Interviewer: The target is a galectin from Rhabditida: MESKLFIAFHVAVLLAFSTASNGDSNGTAFFSMNSCENLDLETDYPNPYKYNFTNPFEPGQDLIVKGRTSEDSVRFTVDLGTSDINNAVPLHISVRFDEGKIVFNSFVKGRWGNEERKSNPWERGDDIEFLIRTQDSNFQIYADQKEIKEYEHRVPVSSLSSISVNGDLIITHIHVGDRVYPIPYESG

The starting design is an 87-residue minibinder: SEEEIKKLIEEYKAIVDLLDKIAKEDLTKEEAEFLKNIAREVIRSMRMVITIYRYENGFKNELADELVELSYKLLEVKREFRRKARQ

This is the structural model for those sequences.
Amino acid sequence: MESKLFIAFHVAVLLAFSTASNGDSNGTAFFSMNSCENLDLETDYPNPYKYNFTNPFEPGQDLIVKGRTSEDSVRFTVDLGTSDINNAVPLHISVRFDEGKIVFNSFVKGRWGNEERKSNPWERGDDIEFLIRTQDSNFQIYADQKEIKEYEHRVPVSSLSSISVNGDLIITHIHVGDRVYPIPYESG
Amino acid sequence: SEEEIKKLIEEYKAIVDLLDKIAKEDLTKEEAEFLKNIAREVIRSMRMVITIYRYENGFKNELADELVELSYKLLEVKREFRRKARQ
Repeated sequence: MESKLFIAFHVAVLLAFSTASNGDSNGTAFFSMNSCENLDLETDYPNPYKYNFTNPFEPGQDLIVKGRTSEDSVRFTVDLGTSDINNAVPLHISVRFDEGKIVFNSFVKGRWGNEERKSNPWERGDDIEFLIRTQDSNFQIYADQKEIKEYEHRVPVSSLSSISVNGDLIITHIHVGDRVYPIPYESG
Repeated sequence: SEEEIKKLIEEYKAIVDLLDKIAKEDLTKEEAEFLKNIAREVIRSMRMVITIYRYENGFKNELADELVELSYKLLEVKREFRRKARQ
């Protein structure tokens, strides 16, 4: 019996061949998990976007942000926030095309902490996928499925109450909450 | 299985190598745009395979990481197609 891995690969290759042969994708039904999510389920998100969590946030939960950038993109941010009076930002992520860096920080008790920096793996015009896996001691942060940062918690994870996305990104998908299986959309 | 993912990695390597060679040729804007979209779809399929394999075999996984690195190589090829589509 062939595995789902082998089936997914063959479907993707057939779709690639179909588009190359015809000059477009007409006439090919696309039912694989890989393409259905990316083509059919993109939703218009406002920008700036904010989502307040409906349930208490816990370690082991995941946050996913997907979007598209353009040749004019300069920076975008992903913030994890709190509802407290001090407006803490336990995790601030600033993706900077103009600096070629991703900058990580926290806003705690009315001030920014020390910046932590990594090279930006994206160029203007790239599609982007962030995965933020919340662990007991840190956030594990992935860019396009490659781990780029382990960010130690400076604020208790239980205080997280929102996610915000702002700046030069067309947001196409956001997931917040329950443990994310490796396949976020279970259509087949 | 581990044998299946290794076969897939080899097949993806062949596709990436072919697209990389094509990216170095003179292309029309329409050809480059088409090939950019092909590269995008291949990357999406690679990420689905990575996701499934990590679910079944653990998130820290050398074969999944190898496929991630290959997907980054294809991303660079896609960037070349995008640059040619805009000439």

How does it sit?

Designer: Its first helix lies against the target's L5, F6 and F9. The second reaches target D144 and Q145, and the third offers basic side chains to the target's acidic E71, E123, D126 and D127. Every structure and outcome here is computed, with no binding measurements involved.

Interviewer: Is the Y12F version a better binder than the start?

Designer: No, it's predicted to be poorer. The tyrosine in helix 1 rests against target F9, while phenylalanine finds no lasting partner. The contacts don't explain why the hydroxyl matters.

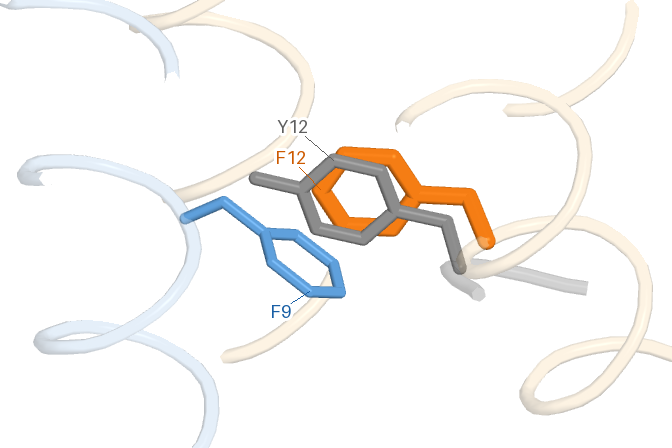
Y12F beside target F9, with the old side chain gray, the new one orange and target residues blue. Each close-up shows one of several predicted models, with close polar atoms joined by dashes; the description keeps to bonds found in a majority of the models.

Interviewer: Does R54F/K60L retain less affinity than the start?

Designer: Yes, far less is predicted. Binder R54 hydrogen-bonds to the backbone of target Q145, and K60 in the loop pairs with target E147. Hydrophobic replacements can do neither, but the variant can't be placed reliably, and the two effects can't be separated.

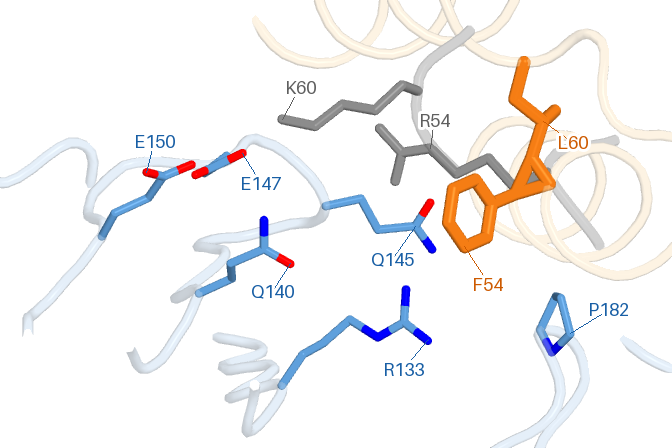
R54F/K60L laid onto the earlier pose, near target Q145 and E147.

Interviewer: If the start acquires E4G, which way does binding move?

Designer: Probably nowhere; the prediction stays flat. Binder E4 only grazes target S3, so glycine seems to give up little, although the binder shifts.

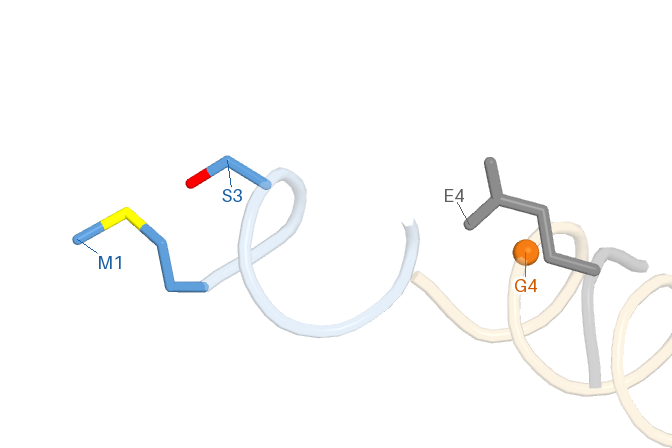
E4G near target M1 and S3.

Interviewer: Does R47N make a better binder?

Designer: No, a far poorer one is expected. From helix 2, arginine forms salt bridges with target E129 and D144 and lies against D144 and Q145. Asparagine keeps only the backbone hydrogen bond to Q145, and the pose moves. A short, neutral side chain probably leaves that acidic patch underserved.

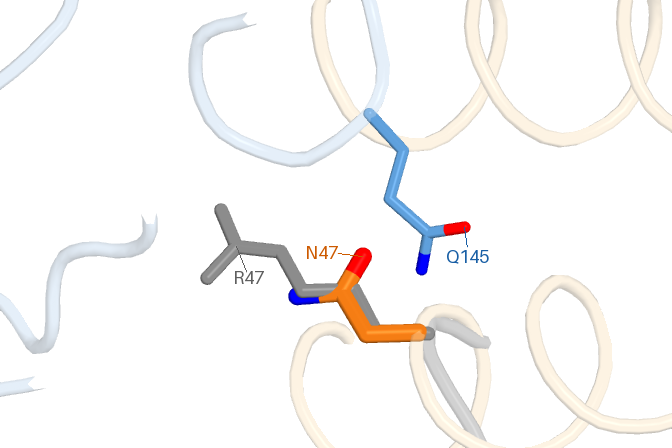
R47N beside target Q145, with the old binder laid onto the new pose.

Interviewer: Does M48Q/V49W hold less affinity?

Designer: Yes, it's modelled to hold less. Neither residue at binder position 48 has a stable contact. V49 brushes target L5, whereas tryptophan hydrogen-bonds to target S18 in a shifted pose. Its bulk may displace helix 2, but either change could be responsible.

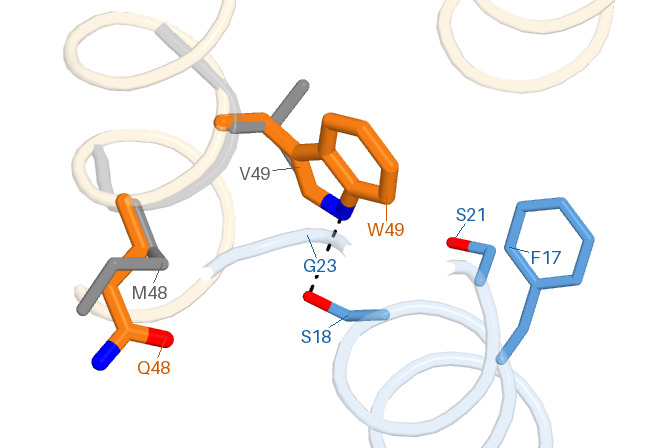
M48Q/V49W near target F17 and S18, with the old binder laid onto the new pose.

Interviewer: Where would T51L send binding?

Designer: Upward, by prediction, so this becomes the current lead. Threonine in helix 2 hydrogen-bonds to target Q145. Leucine gives that up and settles against target Y181 as the binder repositions. With target I64 and L131 also nearby, a hydrophobic side chain plausibly suits the spot better.

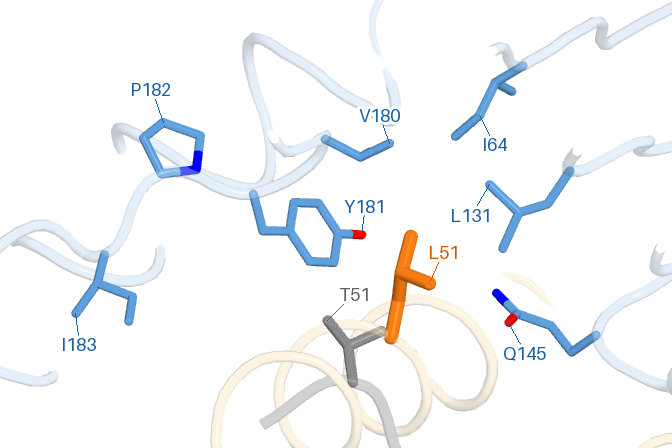
T51L among target I64, L131, Q145 and Y181.

Interviewer: Is L75N/R79H better than the current lead?

Designer: No, it's computed to bind more poorly. Position 75 in helix 3 makes only glancing contact either way. Binder R79 forms salt bridges with target E123 and D126 and bonds to the backbone of P121; histidine turns the bridges into hydrogen bonds and misses P121. Weaker charge pairing may be the cost, though this step isolates neither change.

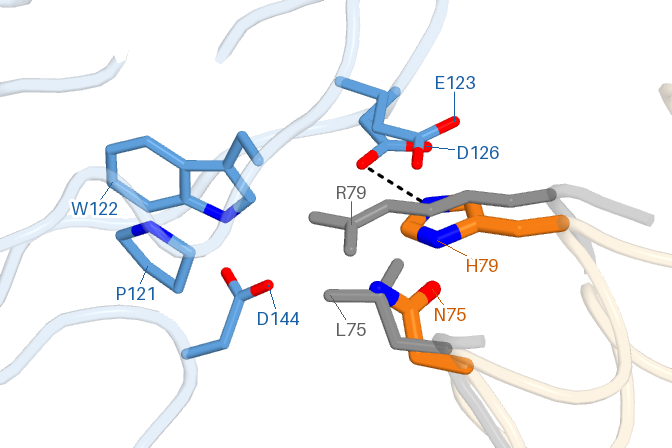
L75N/R79H near target P121, E123, D126 and D144.

Interviewer: Does F59Y retain less affinity?

Designer: Yes, far less in the prediction. Both rings sit in the binder's loop against target L131, R133 and Y142, so local contacts don't explain it. The added hydroxyl may be hard to accommodate: the pose shifts, and binder R44 loses its salt bridge to target E42.

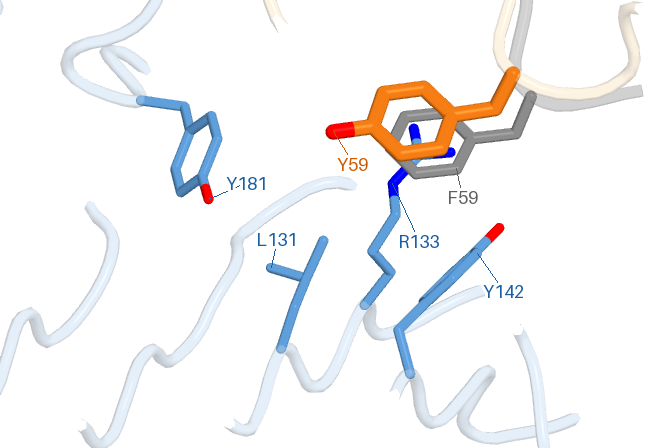
F59Y beside target L131, R133 and Y142.

Interviewer: Suppose the current lead acquires D26N/R83E. Which way does binding go?

Designer: Sharply downward, as modelled. The binder's loop loses D26's backbone hydrogen bond to target K4, and helix 3 loses R83's salt bridge to target E123. Putting an acid near an acid looks unfavorable, but both changes may contribute.

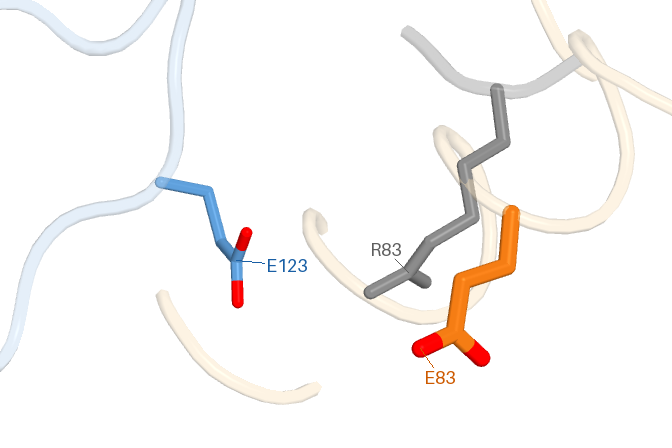
R83E near target E123.

Interviewer: Is the L27W/K78N version a better binder?

Designer: No, it's predicted to be poorer. In the loop, leucine touches target K4, and tryptophan spreads onto M1 and L5 too. Meanwhile, asparagine drops binder K78's salt bridge to target D127. That loss may outweigh the broader packing.

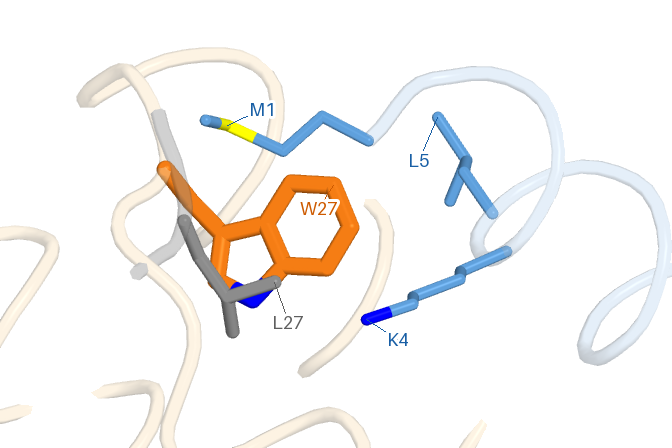
L27W beside target M1, K4 and L5.

Interviewer: Does R47Y/L75K retain less affinity than the current lead?

Designer: No, it's expected to hold more, and both changes join T51L in the current lead. Tyrosine still lies against target D144 and Q145, but lacks arginine's salt bridge to D144. Lysine now supplies one from helix 3, where leucine hardly made contact. The pair may share arginine's former job, which would fit the loss with R47N, though neither earns the credit alone.

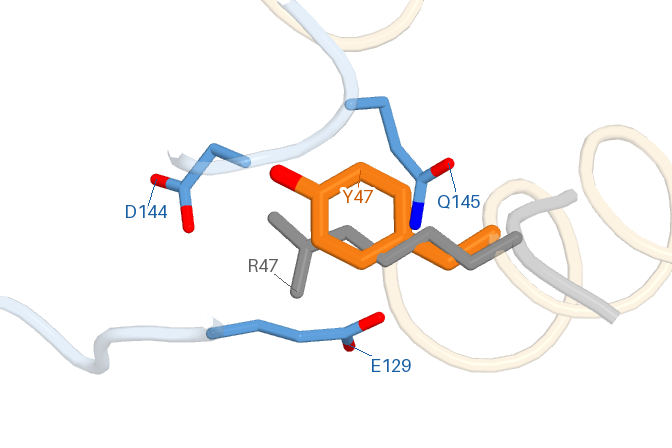
R47Y near target E129, D144 and Q145.

Interviewer: Which direction would R54L take binding from there?

Designer: Steeply downward, the prediction says. Leucine can't make arginine's hydrogen bond to the backbone of target Q145. The binder shifts, and its Y47, I50 and Y55 lose contacts too, suggesting that R54 anchors this stretch of helix 2.

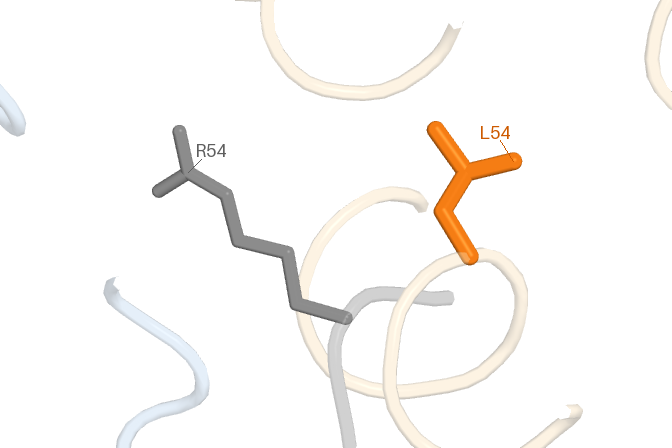
R54L with the old binder laid onto the new pose and no target residue close enough to draw.

Interviewer: Does Y12V/R54Y give a better binder?

Designer: No, a far poorer one is computed. Binder Y12 now rests on target L14, which valine only skims. Tyrosine at 54 scarcely reaches target Q145 and loses the backbone bond. That fits the cost of R54L, although valine may add to it.

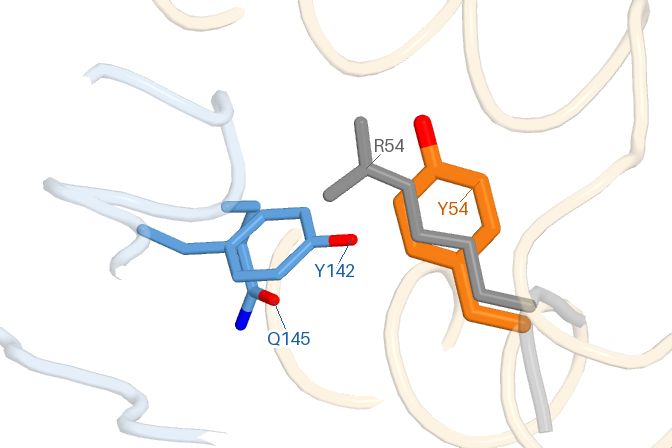
R54Y near target Y142 and Q145.

Interviewer: Does L18N/R44E keep less affinity?

Designer: No, predicted affinity is about the same, and the current lead stays. Binder L18 loses its packing against target F6 and I7, and R44 its salt bridges to target D40 and E42. Relief of repulsion between R44 and target R68 might compensate, but the contacts don't settle it.

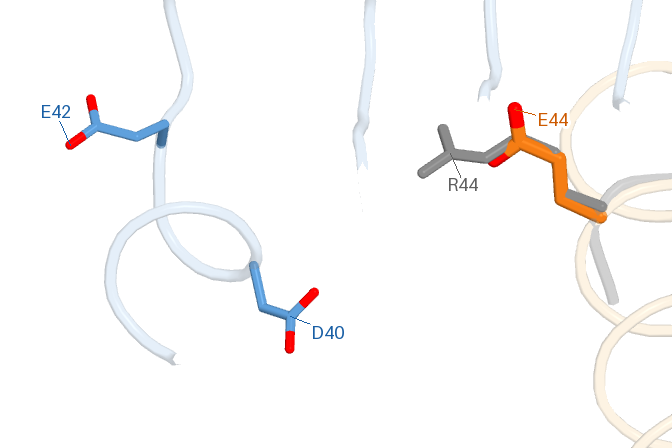
R44E near target D40 and E42.

Interviewer: Where would binding move with L51A?

Designer: Downward, as modelled. Leucine now only lightly touches target I64, L131 and Q145. Alanine meets target I183 in a shifted pose, while binder R40 and R44 lose contacts. Leucine's bulk may help seat helix 2 even without tight packing.

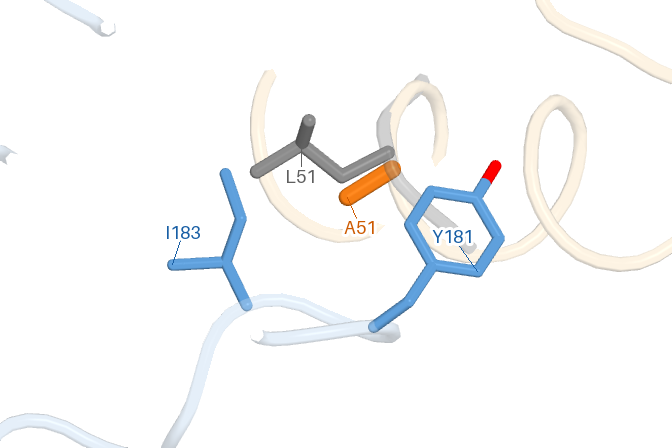
L51A near target Y181 and I183, with the old binder laid onto the new pose.

Interviewer: Is the E69R version better?

Designer: No, it's expected to bind far more poorly. Glutamate in helix 3 pairs with target K146. Arginine instead lies against target I183, and the binder moves. Reversing the charge probably turns attraction to that lysine into repulsion.

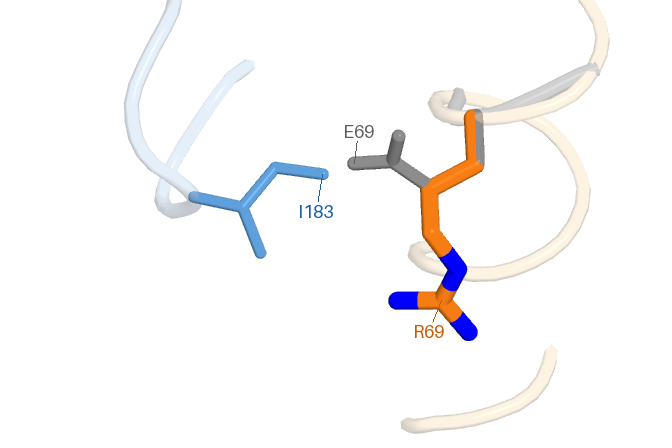
E69R beside target I183, with the old binder laid onto the new pose.

Interviewer: Does I22F retain less affinity?

Designer: No, it's computed to retain about the same, and isn't kept. Isoleucine in helix 1 contacts target S3 and I7, while phenylalanine has no consistent partner. That packing seems dispensable.

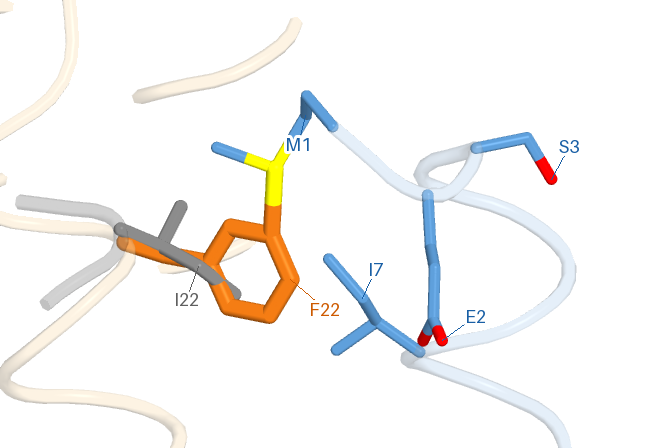
I22F near target S3 and I7.

Interviewer: And if the current lead acquires S45G/R86V?

Designer: Predicted binding stays flat, so neither is kept. The pose shifts, and binder position 45 trades a faint touch on target L14 for one on H10. Valine loses R86's salt bridge to target E71, suggesting that this pairing at the end of helix 3 adds little.

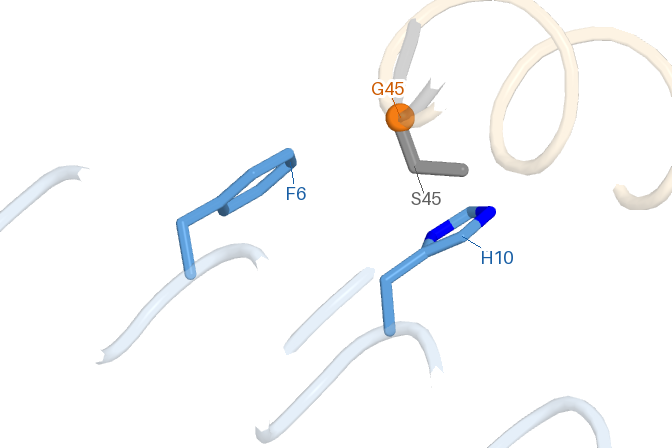
S45G near target F6 and H10, with the old binder laid onto the new pose.

Interviewer: Which design comes out best overall?

Designer: The one carrying R47Y/T51L/L75K, predicted to bind far better than the start, with a confidently modelled interface. Its sequence is: SEEEIKKLIEEYKAIVDLLDKIAKEDLTKEEAEFLKNIAREVIRSMYMVILIYRYENGFKNELADELVELSYKLKEVKREFRRKARQ

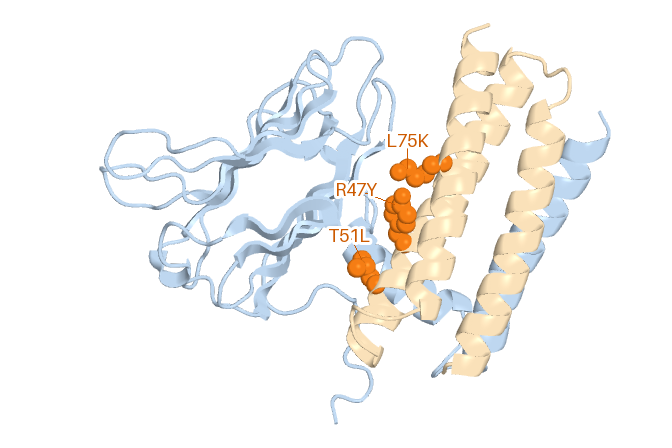
The whole final complex, with the target pale blue, the binder pale orange and the R47Y/T51L/L75K side chains as orange spheres.

Interviewer: What does this target want from a binder?

Designer: The predictions favor a close fit around target D144, Q145 and K146. On the binder, that means arginine at 54 for the backbone hydrogen bond, an acid at 69, and a positive partner for D144, best supplied here by K75 alongside Y47. They prefer hydrophobic leucine at 51 over threonine or alanine, and phenylalanine over tyrosine at 59, but the reverse at 12.

They also favor basic binder residues at 78, 79 and 83, facing target E123, D126 and D127, though that evidence comes from paired changes. Binder positions 4 and 22 look tolerant, as do the pairs 18/44 and 45/86. The changes they most discourage are replacing R54 with a hydrophobic residue, reversing the charge at 69, shortening 47 to asparagine and adding a hydroxyl at 59.